Client: I have a 72-residue minibinder and its target, a YfiR/HmsC family protein from Sphingomonadales.

Target: MPTLTSSAAAQRSDNTIQVLGRALSFLVPPFSGSITVAIVYEPGNQASVAEAEAMQRALRSGIRAGGVTLRPRMVASNALAQLDGARVAFVTRGINYGRVSAAAGPRSILTVSSDRRCATSGQCVMSISSGGRIQILVSRAAARAANLRFNTSFLMLVTEV

Starting binder: RFRRRLRRLRRRIERLKRTNNIIEMLIILEEFMAFFREMIRSGNGSRREIIEAERLYRELLREIREARRRNQ

Computed backbone of the complex, before any changes:
Amino acid sequence: MPTLTSSAAAQRSDNTIQVLGRALSFLVPPFSGSITVAIVYEPGNQASVAEAEAMQRALRSGIRAGGVTLRPRMVASNALAQLDGARVAFVTRGINYGRVSAAAGPRSILTVSSDRRCATSGQCVMSISSGGRIQILVSRAAARAANLRFNTSFLMLVTEV
Amino acid sequence: RFRRRLRRLRRRIERLKRTNNIIEMLIILEEFMAFFREMIRSGNGSRREIIEAERLYRELLREIREARRRNQ
């Protein structure tokens, strides 16, 4: 009875992907086309690696969500120069959020975490919580630091922190 | 021309009164924005259709706000 019970992790990743891809339509200007999502992980952290692998599996070679196709790129925390060219960074749990934020902000990369604390601490632009009802948190400070602006109607769906 | 699409959007907005699904809200909001952009860019929307679209947009935002309150 191998890994067929991955549905909970796959469902959380699928929800995150759909919310993320559709949220990109509400940026000013919106993202469109093929978008590289850097999946940022800490090689020595088991939870981080597991989450990264789950997201990579859910995105496969690319998946359509809203007006974009999201394509994965695995980026280790010790190789953050590989963020170049990505427009989105999925920041896994168990990584130094501040270090990733410092690298992503100047690149105007939309940082996303499954961890509410990433957004509430101002280190991620967005946190997407799916451990019950889906909630979207947006950090105003982090968005400003990354020069990212959201349409006001989208902000009505989120909790600004 | 836009009347049929406006009726469809109105029905979808009515469904928001009975749903708390944020992905569905995102889909409807995205569809509305695409529709409104098309109407303005094409120049084919009548004054009445534009006014109705604006009213539906405000109603959509109100229903989203109310749906979020129900989830708290």

How does the binder sit?

Consultant: The structures and binding changes we discuss are all predictions, not measurements. The binder uses its second and third helices. On helix 2, I22, I23, L26 and L29 cover a largely hydrophobic patch that includes the target's V19, F26, I134 and L157, while E30 forms a salt bridge with target R22 and a hydrogen bond with target S25. On helix 3, Y57, L61, I64 and R68 follow the target from S153 to T159, with R68 hydrogen bonding to its backbone.

Client: Is binding gained or reduced with the binder mutations I22M and I23S?

Consultant: Greatly reduced, in the prediction. These helix 2 isoleucines touch the target's V19, I134 and I136, and the new design has no reliable placement. Serine gives up hydrophobic surface and methionine is more flexible, so either could be responsible. The starting design stays.

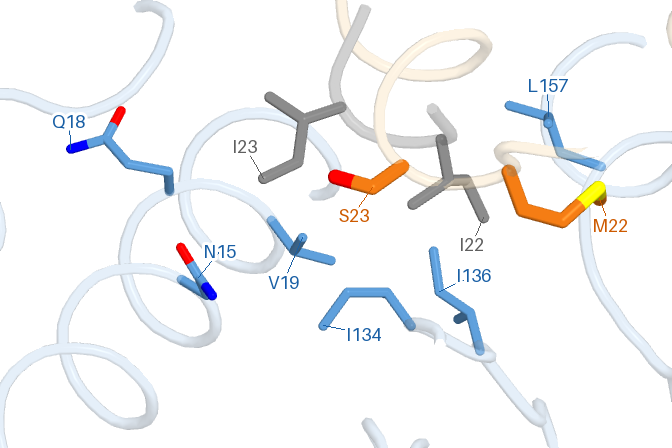
I22M and I23S near target V19, I134 and I136, with old side chains gray, new ones orange and target residues blue. These views use one predicted model apiece and draw its polar contacts as dashes; the description keeps to bonds found in a majority of the models.

Client: With I23R and Y57W, is binding tightened or loosened?

Consultant: Much loosened, by the look of the prediction, and again the binder's position is uncertain. Arginine brings a charge to where I23 meets target V19 and I134. On helix 3, tryptophan lacks the hydroxyl with which Y57 can hydrogen bond to target S153. Both are plausible costs.

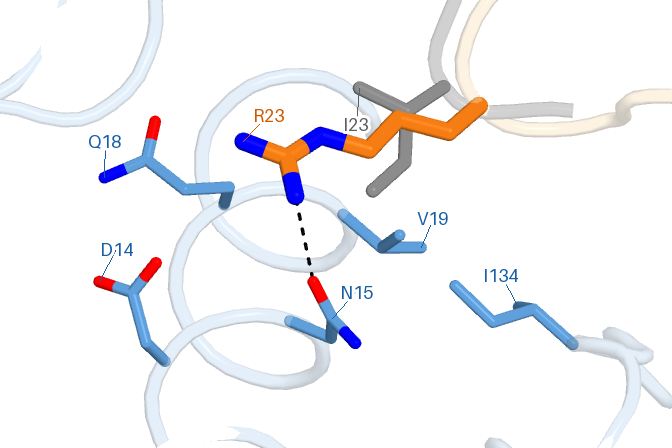
I23R near target N15, Q18, V19 and I134.

Client: Should the N21D, I64F variant be considered a downgrade from the best design so far?

Consultant: No, a predicted upgrade, and both mutations carry forward. Binder position 21, in a loop, makes no lasting contact either way. On helix 3, I64 touches only target L157, whereas F64 also reaches S153 and M156, although binder R68 loses some backbone hydrogen bonds. The ring probably covers this surface better, but its effect isn't isolated.

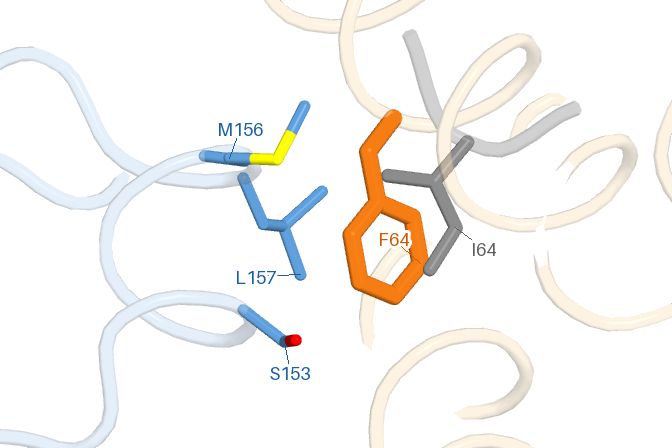
I64F beside target S153, M156 and L157.

Client: Would M25Q with A34R tighten or loosen the grip on the target?

Consultant: Neither, the prediction suggests, so they aren't kept. Both sit on helix 2. Glutamine rests against target L157 as methionine does, and position 34 stays clear of the interface. That suggests binder position 25 can tolerate a polar side chain of similar length.

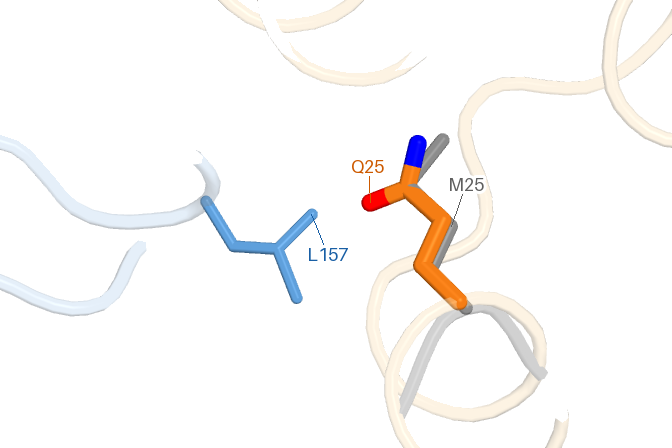
M25Q beside target L157.

Client: What is the expected binding outcome of L26V with I27W?

Consultant: Probably much diminished binding, with no dependable predicted arrangement. Binder L26, on helix 2, sits among the target's V19, R22, F26, F154 and L157, and I27 leans on target R22. Valine may be too short to fill that central site, while tryptophan may crowd its edge.

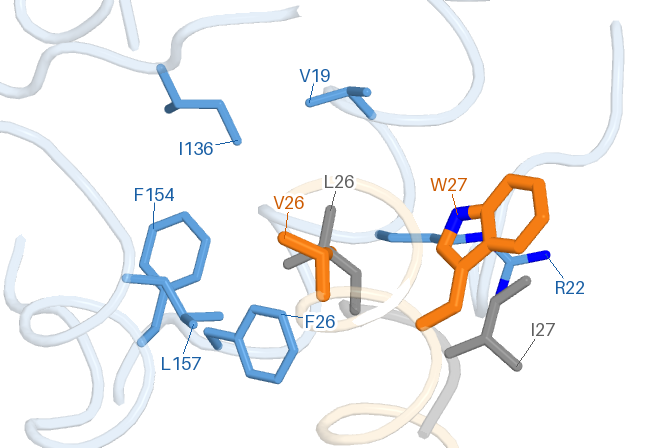
L26V and I27W among target V19, R22, F26, F154 and L157.

Client: Would you expect I22V with E30D to destabilise the complex?

Consultant: Yes, it is predicted to be less stable. Both helix 2 side chains get shorter. V22 keeps target I134 but loses I136 and L157. D30 still touches target F26, but loses the salt bridge to R22 and the hydrogen bond to S25. This pair can't tell us which loss matters.

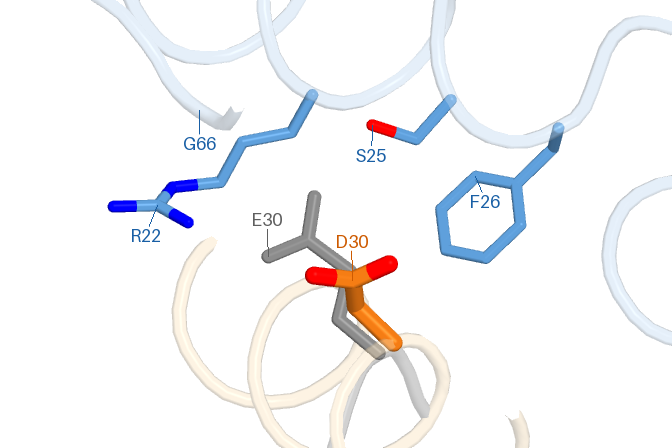
E30D near target R22, S25 and F26.

Client: Is binding gained or reduced with L61M and R68K?

Consultant: Gained, as modelled, making this the best design so far. On helix 3, M61 touches target S153 and M156 just as leucine does. K68 hydrogen bonds to the backbone of target M156 and V158, where arginine uses L155 and M156, and it adds contact with L157. Lysine's charged tip may suit those backbone carbonyls, though methionine could also contribute.

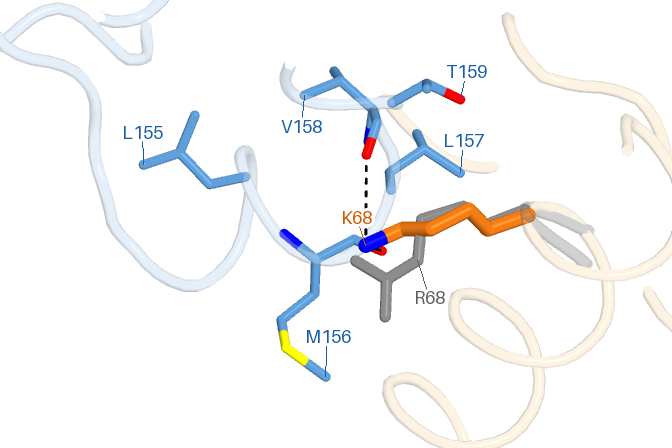
R68K beside target L155, M156, L157 and V158.

Client: With L26V and F64D, is binding tightened or loosened?

Consultant: Greatly loosened, going by the prediction, which finds no trustworthy placement. Valine again shortens the central leucine of helix 2, and aspartate puts a charge where F64 covers target M156 and L157. Both designs containing L26V fare badly, but each carries another drastic mutation.

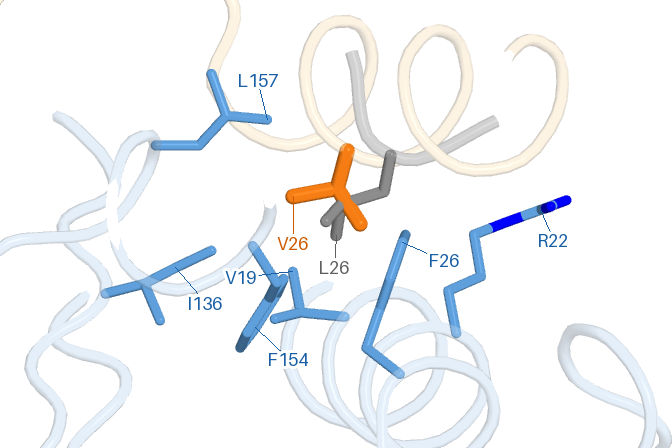
L26V among target V19, R22, F26, F154 and L157.

Client: Is E30D with N71M a downgrade from the best design so far?

Consultant: Yes, a predicted downgrade. Near the end of helix 3, methionine touches target Q135 as asparagine does. D30 keeps the salt bridge with target R22 this time, but loses S25 and F26. Aspartate is one carbon shorter than glutamate and may be unable to serve all these partners.

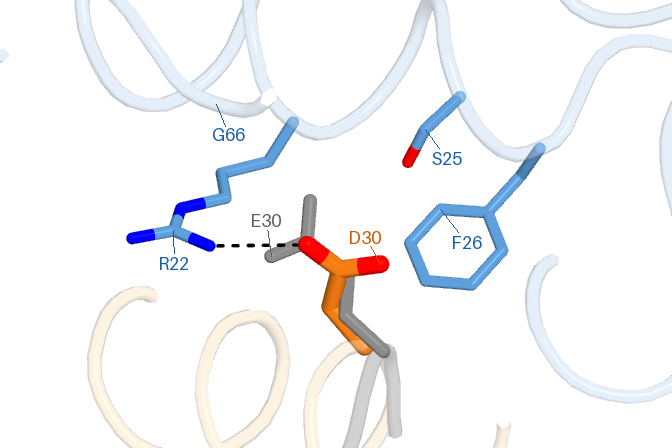
E30D alongside target R22, S25 and F26.

Client: Would I27V with K68E tighten or loosen the grip?

Consultant: Loosen it considerably, in the model. V27 still leans on target R22. E68, however, loses the backbone hydrogen bonds and the contacts along target M156 to V158, and only grazes Q135 and T159. A carboxylate cannot donate hydrogen bonds to carbonyls, which makes it the likelier cause.

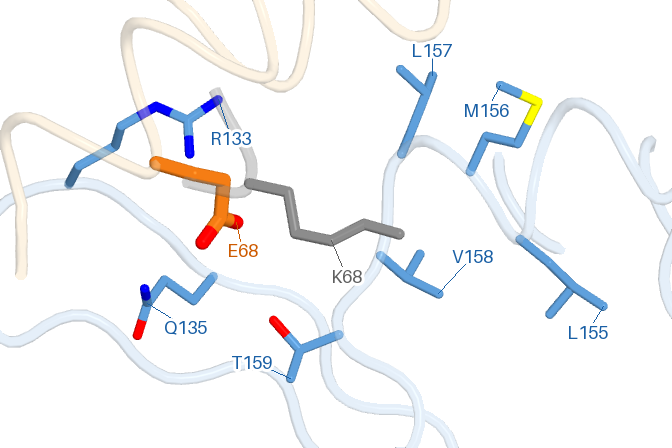
K68E near target Q135, M156, V158 and T159.

Client: What is the expected binding outcome of I22A with M61F?

Consultant: Much weaker predicted binding. A22 touches target I134 and I136 but leaves L157, while F61 adds L157 to S153 and M156. Elsewhere, binder L26 loses target L157, and binder E30 loses target S25. A smaller side chain on one helix and a bulkier one on the other may shift how the binder sits.

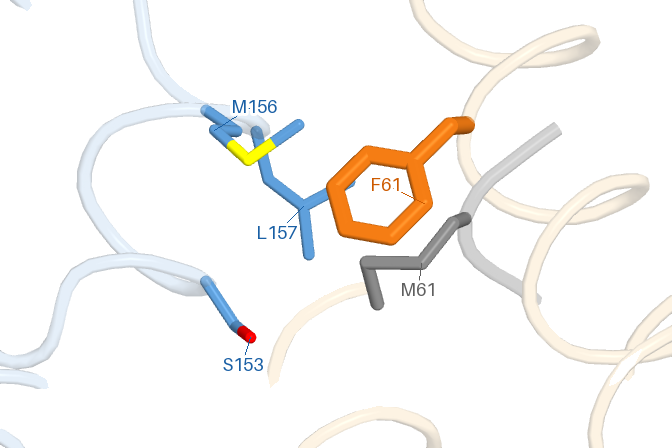
M61F beside target S153, M156 and L157.

Client: Would you expect I22V with E31D to destabilise the complex?

Consultant: No, it is predicted to be stabilised, and this becomes the best design so far. V22 keeps target I134 and gives up L157, while position 31, also on helix 2, has no lasting contact before or after. The contacts don't explain the gain. It does hint that E30D was the liability when paired with I22V earlier.

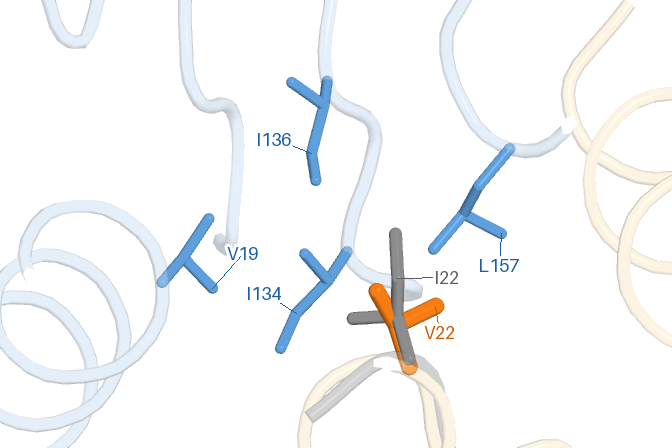
I22V near target V19, I134, I136 and L157.

Client: Is binding gained or reduced with I23Y and K68Y?

Consultant: Sharply reduced, as predicted, with no clear docking position. Binder I23 now nestles among target N15, Q18, V19 and I134, where tyrosine may be too large. At position 68, tyrosine removes the charged tip that bonds to the target's backbone. Either could unsettle the interface.

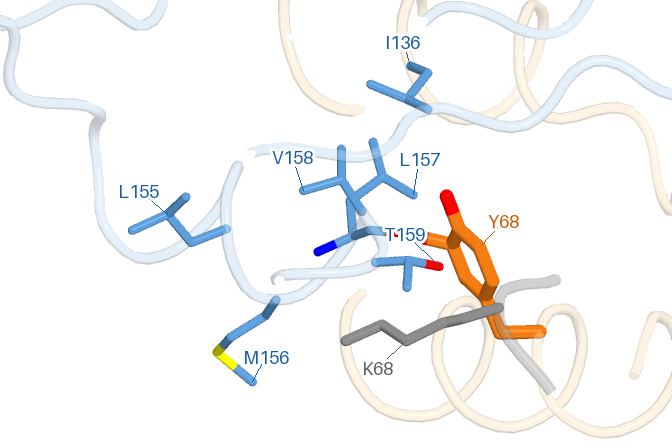
K68Y near target M156, L157 and V158.

Client: With K68Y and R70D, is binding tightened or loosened?

Consultant: Loosened a great deal, by the look of the model. Y68 touches only target L157, without the backbone hydrogen bonds, and binder M25 and L26 both lose L157. On helix 3, R70 only brushes target R133, and D70 has no lasting contact. The lost lysine seems the larger cost, though reversing the charge at 70 might matter.

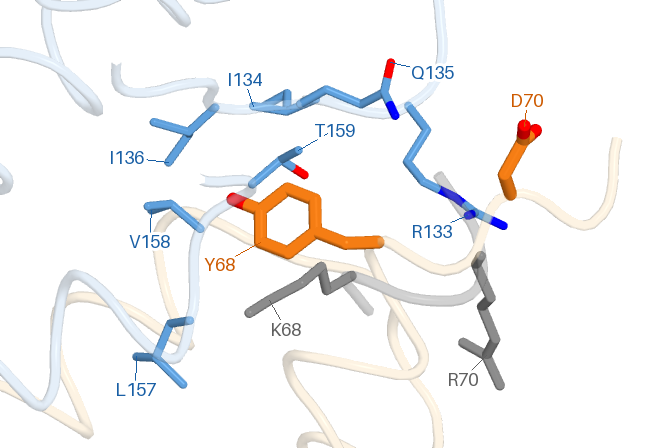
K68Y and R70D near target R133, L157 and V158.

Client: Should N20E with K68I be considered a downgrade?

Consultant: Yes, a downgrade in predicted binding. In the binder's loop, E20 forms a salt bridge with target R133, which asparagine hardly reaches. I68 keeps contact with target L157 and V158, but its side chain cannot hydrogen bond. The new salt bridge and the remaining hydrophobic contact apparently don't make up for the lysine.

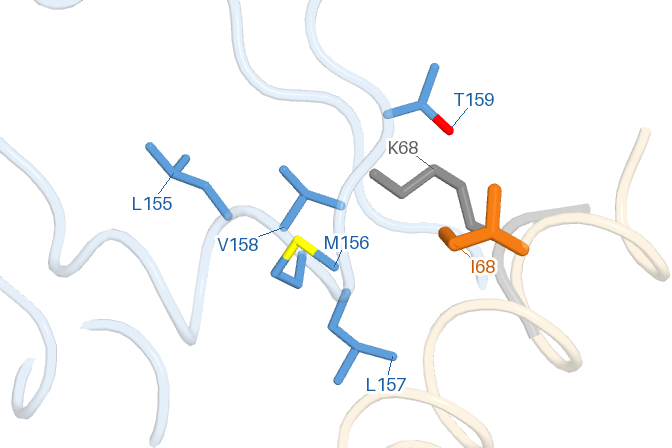
K68I beside target M156, L157 and V158.

Client: Would I27V with A67V tighten or loosen the grip?

Consultant: Likely neither, as modelled, so the best design so far stands. V27 keeps its contact with target R22, and on helix 3, V67 rests on target L157, which alanine only skims. Valine seems tolerated at 27, which supports attributing the earlier large drop to K68E.

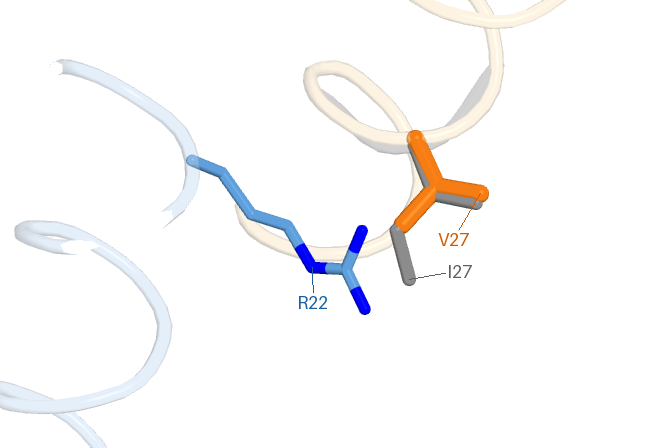
I27V beside target R22.

Client: What is the expected binding outcome of D21S with E30D?

Consultant: Probably diminished binding, on the prediction. Loop position 21 still makes no lasting contact. D30 holds target R22 and F26 but loses the hydrogen bond to S25, and binder I23 slips away from target N15 and V19. Every design with E30D loses that hydrogen bond and fares worse, suggesting that reach matters as well as charge.

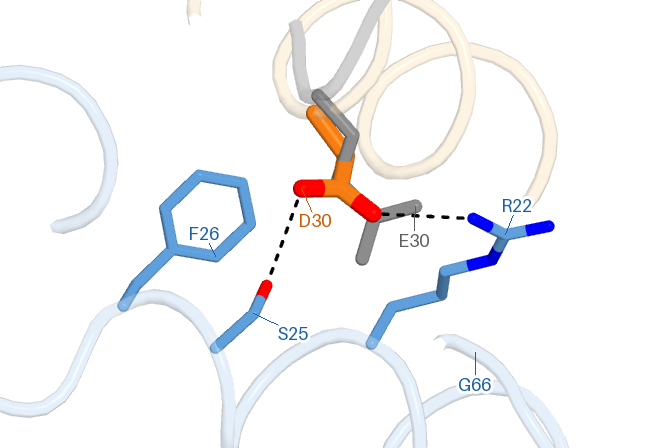
E30D next to target R22, S25 and F26.

Client: Which design is best overall?

Consultant: The one carrying N21D, I22V, E31D, L61M, I64F and R68K. Its predicted binding is far better than the starting design's, and its interface is modelled with confidence.

Final binder: RFRRRLRRLRRRIERLKRTNDVIEMLIILEDFMAFFREMIRSGNGSRREIIEAERLYRELMREFREAKRRNQ

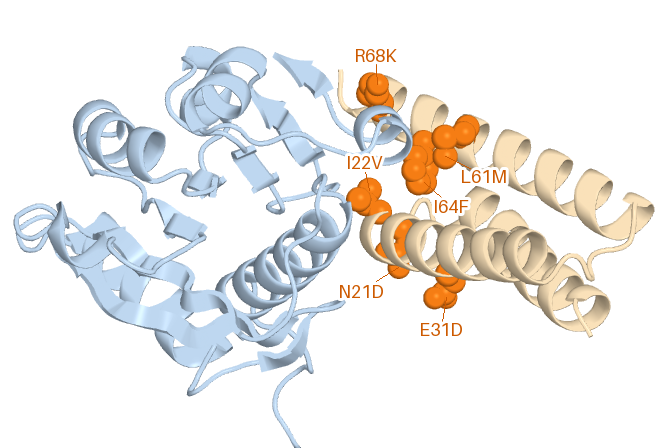
The final complex, with the target pale blue, the binder pale orange and side chains that differ from the start as orange spheres.

Client: So what does this target want from a binder?

Consultant: The predictions favor a hydrophobic centre with well-placed polar groups around it, although paired mutations make each preference an inference. On helix 2, they favor leucine at 26, reaching target V19, F154 and L157, isoleucine at 23, and valine or isoleucine at 22 against target I134. Binder L29 and M33 cover target F26. Position 30 favors glutamate, long enough to engage both target R22 and S25.

On helix 3, the best design has Y57 hydrogen bonding to target S153, with methionine at 61 and phenylalanine at 64 covering target M156 and L157. Position 68 favors a long, positively charged hydrogen bond donor for the target's backbone, with lysine in the best design.

Binder positions 25, 27, 34 and 67 appear to tolerate some change. The predictions argue against aspartate at 30, acidic or hydrophobic replacements at 68, and serine, arginine or tyrosine at 23. They also disfavor designs that shorten L26, put a charge at 64, or combine alanine at 22 with a bulky ring at 61.